# Nanobody mutations against an Rrf2 family transcriptional regulator

The target was an Rrf2 family transcriptional regulator from Pseudomonadota.

Target sequence: MRLTRYTDYGLRTLIYLGLKPEGLSTVPEIAACYGISEHHLTKIVGALAHLGHIRTLRGRNGGFSLARK

Starting nanobody, numbered sequentially: QVQLVESGGGLVQAGGSLRLSCAASGRTDIIEAYGWFRQAQGKEREFVATISVADGRTYYTNSVKGRFTISRDDATNTVYLQMNSLKPEDTAIYYCAAADMDFGPVAYLDFLYDYWGQGTQVTVSS

Structure prediction before any mutation:
Amino acid sequence: MRLTRYTDYGLRTLIYLGLKPEGLSTVPEIAACYGISEHHLTKIVGALAHLGHIRTLRGRNGGFSLARK
Amino acid sequence: QVQLVESGGGLVQAGGSLRLSCAASGRTDIIEAYGWFRQAQGKEREFVATISVADGRTYYTNSVKGRFTISRDDATNTVYLQMNSLKPEDTAIYYCAAADMDFGPVAYLDFLYDYWGQGTQVTVSS
Repeated sequence: MRLTRYTDYGLRTLIYLGLKPEGLSTVPEIAACYGISEHHLTKIVGALAHLGHIRTLRGRNGGFSLARK
Repeated sequence: QVQLVESGGGLVQAGGSLRLSCAASGRTDIIEAYGWFRQAQGKEREFVATISVADGRTYYTNSVKGRFTISRDDATNTVYLQMNSLKPEDTAIYYCAAADMDFGPVAYLDFLYDYWGQGTQVTVSS
């Protein structure tokens, strides 16, 4: 079975977050790392958050991180 | 830019059938999935069905399985919703939606869809 773009980019996002020792990540940060459009990554992060794989924090110093490793 | 125009709504008696159409125009080459959503008066918009452009795979909400069929004509960029065995609870405004990425099993999430039609009313009388 071939991976969809969503599955591929979703896995890369989770790997990125798992390798980061601490702190929050942002859409521009990860999009730049993997060369993914911010538009697509925003939708991917939203889906991952809905599924419970990441948690988000709103506000000035907000971002997202793994909900659990 | 992608524009979506729904048609085919109307009044039908319970047990009847309707076929909705959604004509897509503009930059349709970027669209990877289409969906149908509906909103009954006083309720939140809910997912009905989605279809993947690449492989034609479909997903449905449980309440319409076996009664509704989503399909797509690749040559005309038209998406259909065949609605059979209609019930009064199917009464709603039906919206066509399109996304520039195929989210597969999670394509029931409305925030994943970038483009939306204005909707077509379906009314099912008892």

All structures and binding effects described here were computed rather than measured.

## Step 1: L to I at position 109, L to Y at position 112

Predicted affinity fell sharply with these CDR3 mutations, so the starting design remained the baseline. Binder L109 had rested against target A47 and H50, while binder L112 met target K43 through packing and a backbone hydrogen bond. The variant had no reliable pose, leaving its contacts unknown.

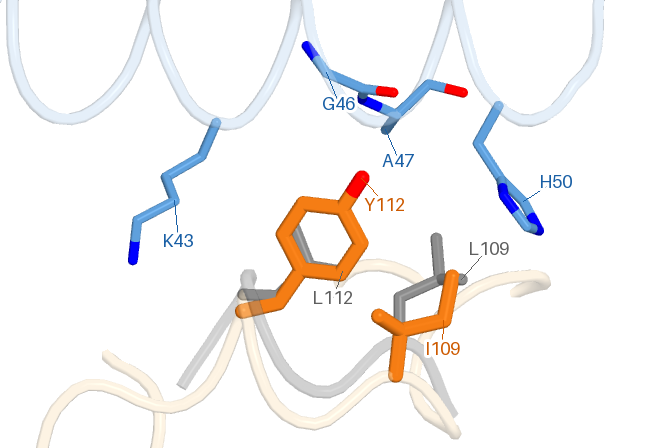
L to I at position 109 and L to Y at position 112, with old side chains gray, new ones orange and target K43, G46, A47 and H50 blue. Each close-up shows one of several predicted models, with close polar atoms joined by dashes; only those that persist from model to model count as bonds in the text.

## Step 2: L to Y at position 109, L to F at position 112

A binder carrying this pair was expected to bind far more weakly than the baseline. Aromatic rings may have been too bulky where the leucines met target K43, A47 and H50, but no dependable model of the complex emerged to confirm it.

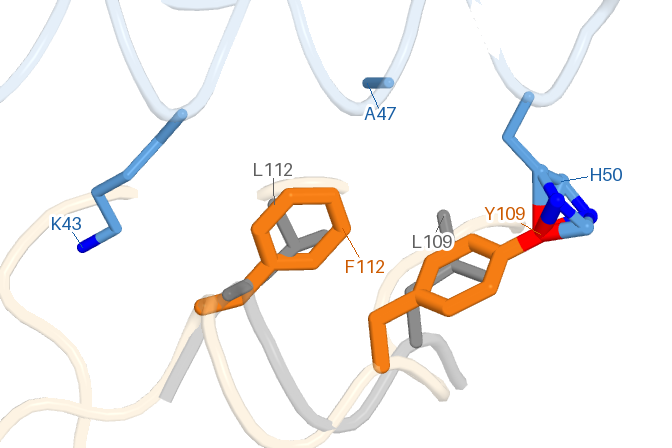
L to Y at position 109 and L to F at position 112, with target K43, A47 and H50.

## Step 3: L to Q at position 109, D to S at position 114

These mutations strongly disfavored predicted binding. Binder D114 had formed a hydrogen bond to target H39 and a salt bridge with target K43. Serine removed that charge, while glutamine made binder position 109 polar. Either could have mattered, and the variant could not be placed with confidence.

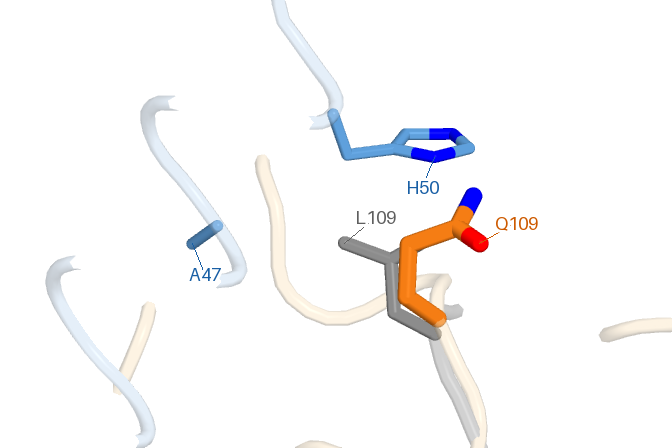
L to Q at position 109, with target A47 and H50.

## Step 4: M to L at position 101, F to I at position 103

The computed verdict was impaired binding. Binder M101 had reached target R5, Y6, Y9, H40 and I44; leucine gained K43 but lost both tyrosines. Binder F103 had covered target Y6, K43 and I44, whereas isoleucine kept only Y6. The shorter, branched side chains probably filled this surface less well.

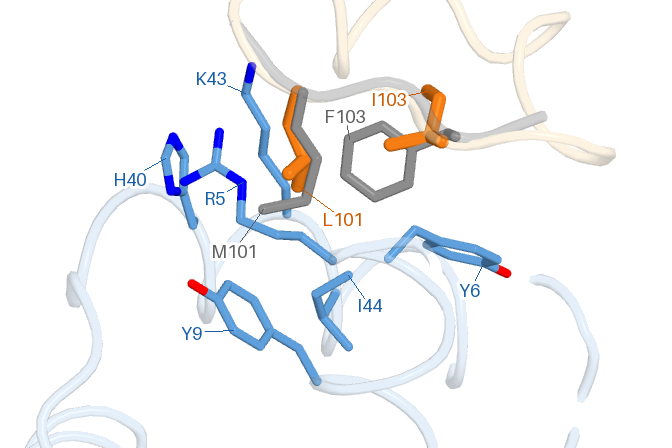
M to L at position 101 and F to I at position 103, with target R5, Y6, Y9, H40, K43 and I44.

## Step 5: S to G at position 52, M to F at 101, Y to D at 108, D to A at 110

The predicted binding outlook was strongly negative. Of these binder residues, only M101 had been extensively engaged: Y108 grazed target H50 and L51, and the other two had no stable contact. Without a credible pose, the cause stayed unresolved.

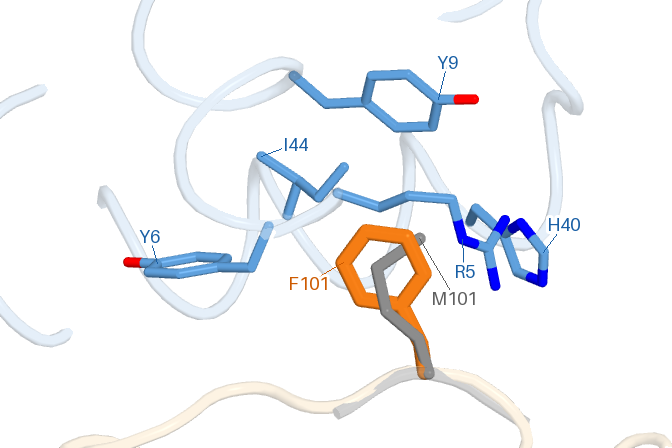
M to F at position 101, with target R5, Y6, Y9, H40 and I44.

## Step 6: D to N at position 100, F to S at 103, V to D at 106, F to L at 111

Predicted affinity went down. Binder D100 had hydrogen bonded to target R5, H39 and H40 and paired with K43; neutral asparagine only brushed the first three. Binder S103 retained just target Y6, to which binder D106 added a hydrogen bond. Binder L111 preserved the packing against target G46 and A47. The losses apparently outweighed new packing by binder L109 and L112.

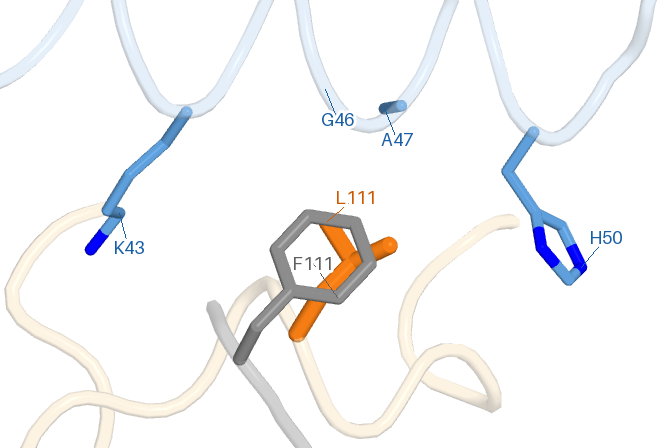
F to L at position 111, with target K43, G46, A47 and H50.

## Step 7: E to R at position 32, D to Y at 102, L to I at 109, D to Y at 114

With these mutations, affinity was expected to fall steeply, and no trustworthy pose emerged. Three acidic side chains disappeared, including binder E32 and D114, the partners of target R5 and K43. Poorer charge complementarity was a plausible cause.

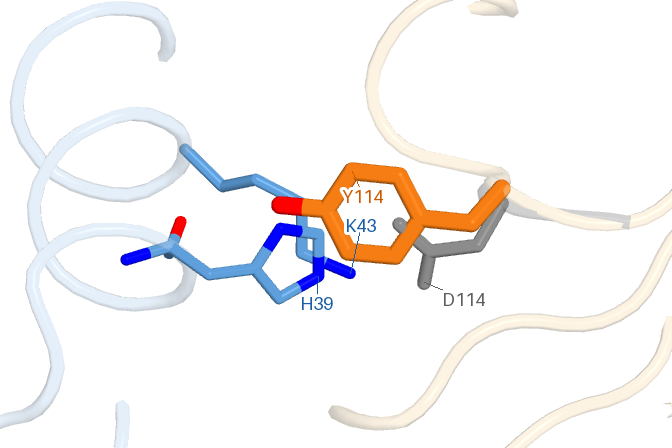
D to Y at position 114, laid onto the baseline pose, with target H39 and K43.

## Step 8: R to W at position 57, F to Y at position 103

This pair favored predicted binding and became the baseline. Binder R57 in CDR2 had made no lasting contact, but tryptophan lay against target R2. That arginine also gained a hydrogen bond from binder S52 and salt bridges from binder D55 and D102. Replacing a like charge with a broad ring may have let it settle there.

Binder Y103 kept target Y6 and K43 but lost I44, as did binder M101. Binder D100 lost its bonds to target R5 and K43. Neither mutation was tested alone.

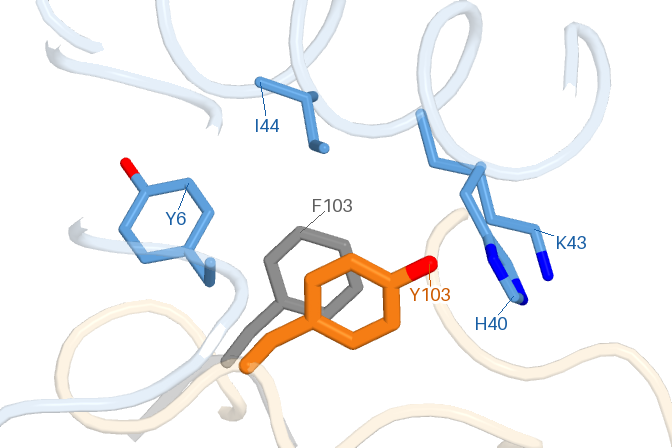
F to Y at position 103, with target Y6, H40, K43 and I44.

## Step 9: W to S at position 57, Y to F at 103, D to P at 110, L to A at 112

The modelled verdict was severe impairment. Target R2 lost the tryptophan and its hydrogen bond from binder S52. Binder A112 kept the backbone bond to target K43 but no longer packed against it, and binder P110 made no steady contact. Binder F103 gained target I44 and A47, apparently too little to compensate.

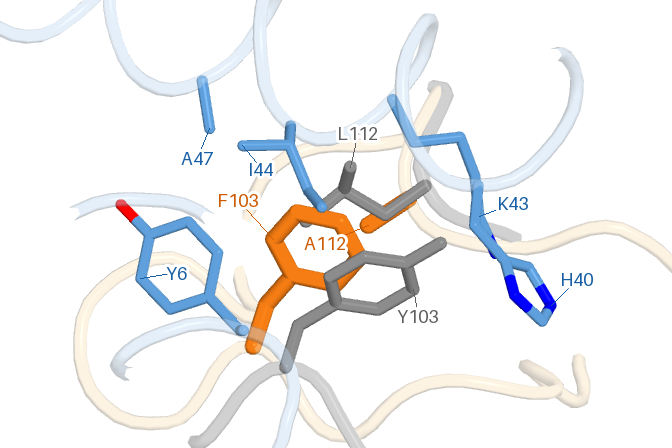
Y to F at position 103 and L to A at position 112, with target Y6, H40, K43, I44 and A47.

## Step 10: V to S at position 106, Y to S at position 108

The computed binding outlook was positive, and both serines entered the baseline. Binder V106 had touched target Y6 and L51; serine gave up L51 but both packed against and hydrogen bonded to Y6. Binder position 108 lost only marginal contacts. The new bond may have explained the gain, though the mutations were not separated.

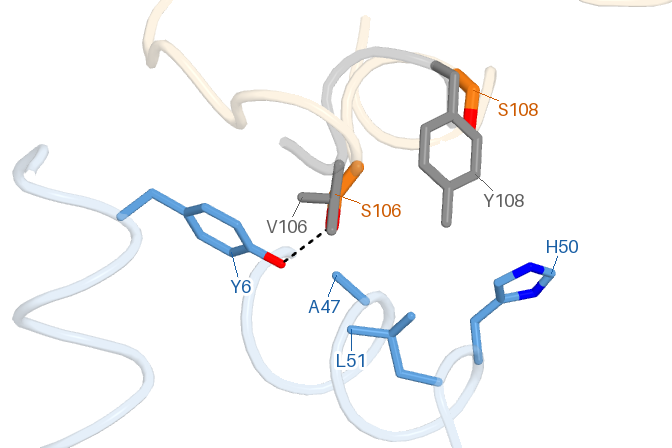
V to S at position 106 and Y to S at position 108, with target Y6, A47, H50 and L51.

## Step 11: D to Q at position 55, P to E at position 105

Predicted affinity declined. Neutral glutamine lost the salt bridge from binder D55 to target R2, and hydrogen bonds from binder S52 to target R2 and binder D100 to target H39 also vanished. Binder position 105 had no steady contact either way, so disruption around R2 seemed the likelier cause.

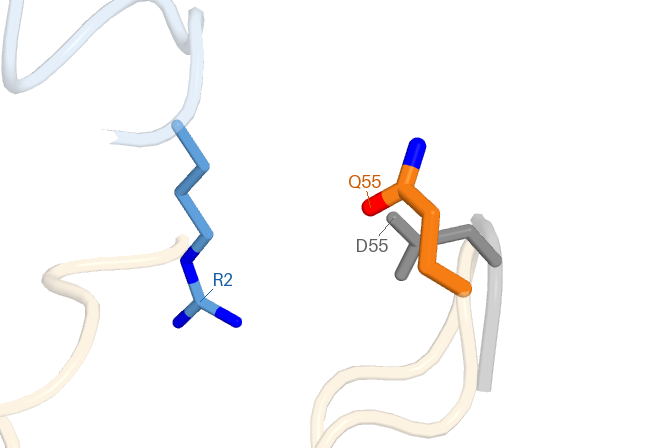
D to Q at position 55, with target R2.

## Step 12: D to Y at position 102, S to T at position 106

A binder with both mutations was expected to lose much affinity. Binder Y102 gave up the salt bridge to target R2, which also parted from binder S52 and W57. Despite retaining a hydroxyl, binder T106 lost the hydrogen bond to target Y6 and leaned on A47 and L51 instead.

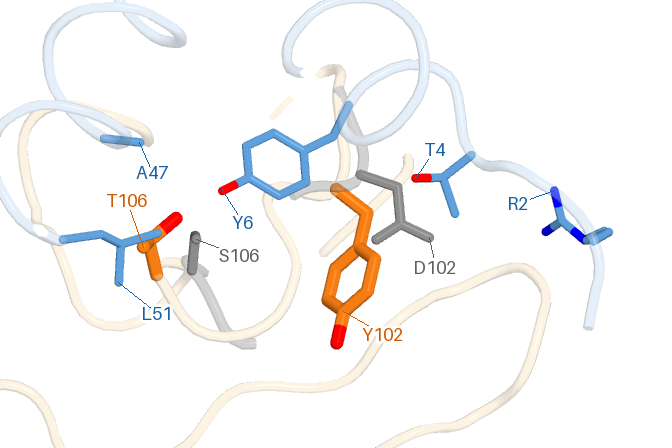
D to Y at position 102 and S to T at position 106, with target R2, T4, Y6, A47 and L51.

## Step 13: S to T at position 52, W to S at 57, Y to F at 103, L to A at 112

This set heavily disfavored modelled binding and left the pose uncertain. It shared three mutations with step 9, again suggesting that small side chains could not replace binder W57 against target R2, binder L112 against target K43, or both.

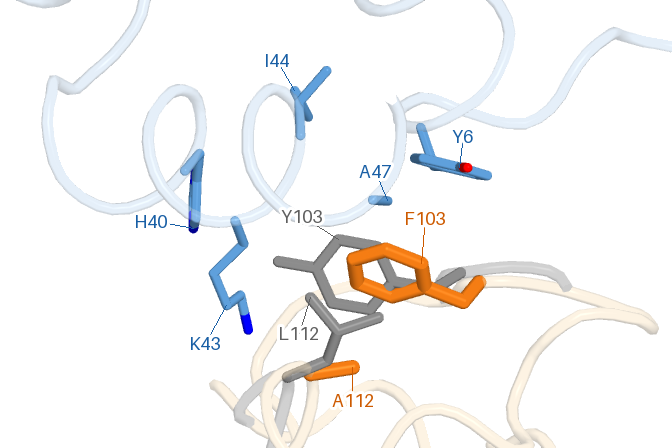
Y to F at position 103 and L to A at position 112, with target Y6, H40, K43, I44 and A47.

## Step 14: D to Q at position 102, G to D at position 104

The predicted verdict was much weaker binding. Binder Q102 only skimmed target T4 and Y6, and binder D104 sat against Y6 where glycine had grazed target R2. That arginine lost all four binder partners: S52, D55, W57 and D102. Net charge was unchanged, suggesting that the acid's placement mattered, or perhaps glycine's flexibility.

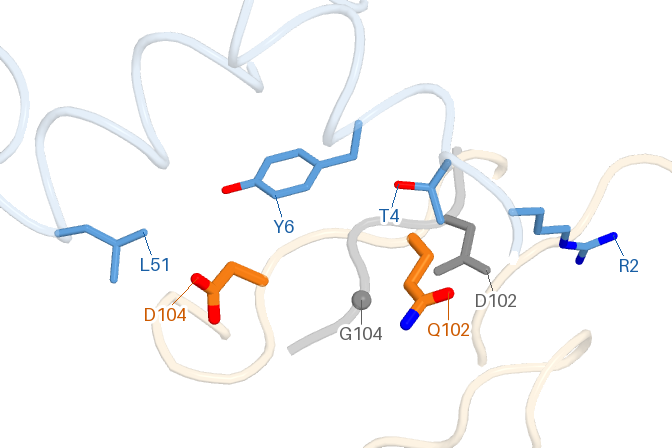
D to Q at position 102 and G to D at position 104, with target R2, T4, Y6 and L51.

## Step 15: A to G at position 54, M to W at 101, P to E at 105, S to Y at 108

The modelled binding outlook was favorable, and all four mutations joined the baseline. Binder W101 kept methionine's contacts with target R5, Y6, Y9 and H40, recovered I44 and hydrogen bonded to H40, consistent with a large ring bearing an NH donor. Binder Y108 now rested on target H50, and binder F111 gained target A47. Binder G54 and E105 had no steady contacts, while binder D100 lost its bond to target H39. No single mutation could be credited.

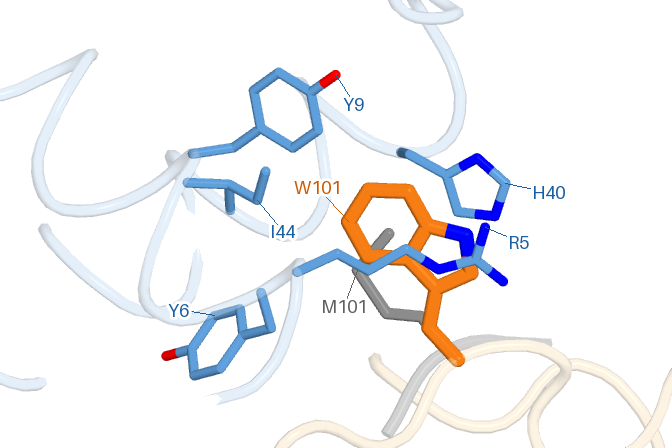
M to W at position 101, with target R5, Y6, Y9, H40 and I44.

## Step 16: S to V at position 52, D to S at 55, S to D at 106, L to N at 112

Computed affinity dropped. Binder V52 and S55 lost the hydrogen bond and salt bridge to target R2, and binder N112 held target K43 only by the backbone bond. Binder D106 preserved serine's contacts with target Y6, but binder Y108 left target H50.

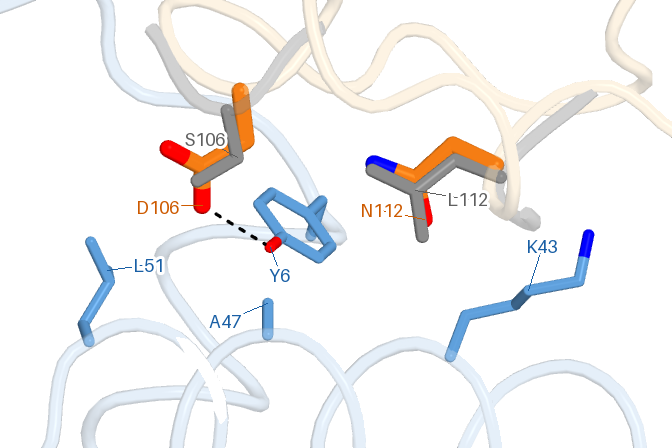
S to D at position 106 and L to N at position 112, with target Y6, K43, A47 and L51.

## Step 17: Y to A at position 108, D to Y at position 114

Carrying this pair, the binder was expected to bind far less tightly. Alanine lost the packing against target H50, and binder Y114 scarcely reached target H39 and K43, which aspartate had bonded to. Every replacement of binder D114 accompanied a large predicted loss, suggesting that its charge mattered, although it was never mutated alone.

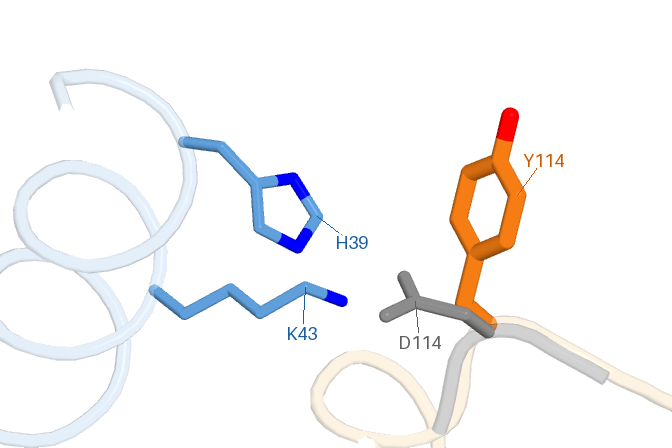
D to Y at position 114, with target H39 and K43.

## Step 18: W to F at position 101, Y to D at position 108

The computed verdict was weaker binding. Binder F101, smaller than tryptophan and lacking its NH, lost target I44 and the hydrogen bond to H40. Binder D108 lost target H50, so either mutation could have contributed.

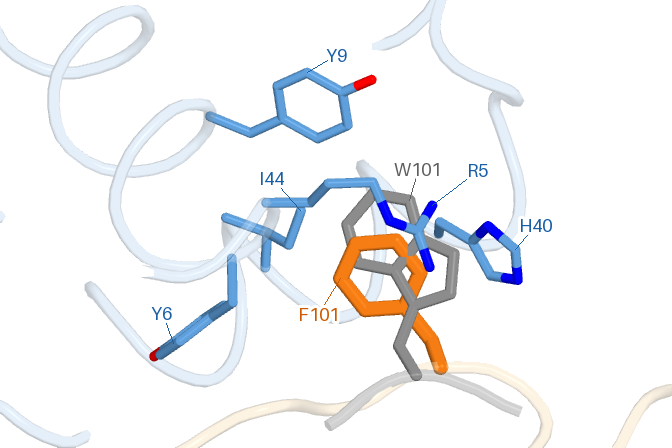
W to F at position 101, with target R5, Y6, Y9, H40 and I44.

## The final design and what the target wanted

The best design came from step 15 and built on steps 8 and 10, with position 108 returned to tyrosine. Its predicted binding was far better than the starting design's, and its interface was modelled with confidence.

Final sequence: QVQLVESGGGLVQAGGSLRLSCAASGRTDIIEAYGWFRQAQGKEREFVATISVGDGWTYYTNSVKGRFTISRDDATNTVYLQMNSLKPEDTAIYYCAAADWDYGESAYLDFLYDYWGQGTQVTVSS

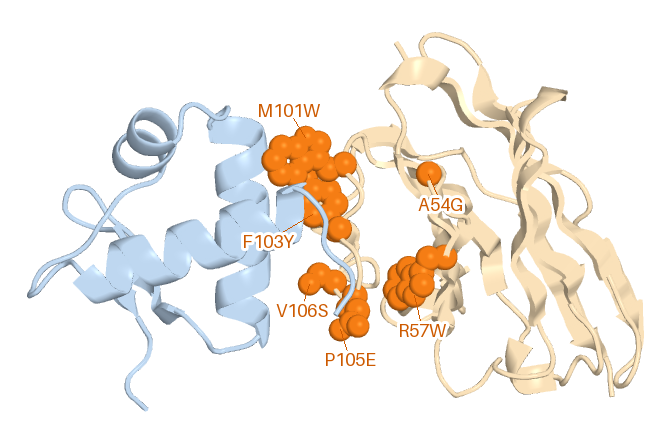
The final complex, with the target pale blue, the binder pale orange and side chains that differ from the start as orange spheres.

The predictions favored acids facing the target's basic residues: binder E32 at target R5, binder D114 at target K43, and binder D55 and D102 at target R2, supported there by the binder's S52 hydroxyl and W57 ring. They also favored large aromatics at binder positions 101 and 103 around target Y6, with hydrogen bonds from binder S106 to that tyrosine and from binder D100 and W101 to target H40. Binder Y108, L109, F111 and L112 supplied hydrophobic cover along the target helix from K43 to H50.

The predictions argued against removing those acids, shrinking binder positions 57, 101 or 103, or replacing the leucines at 109 and 112. Because mutations always came in groups, each positional preference remained an inference.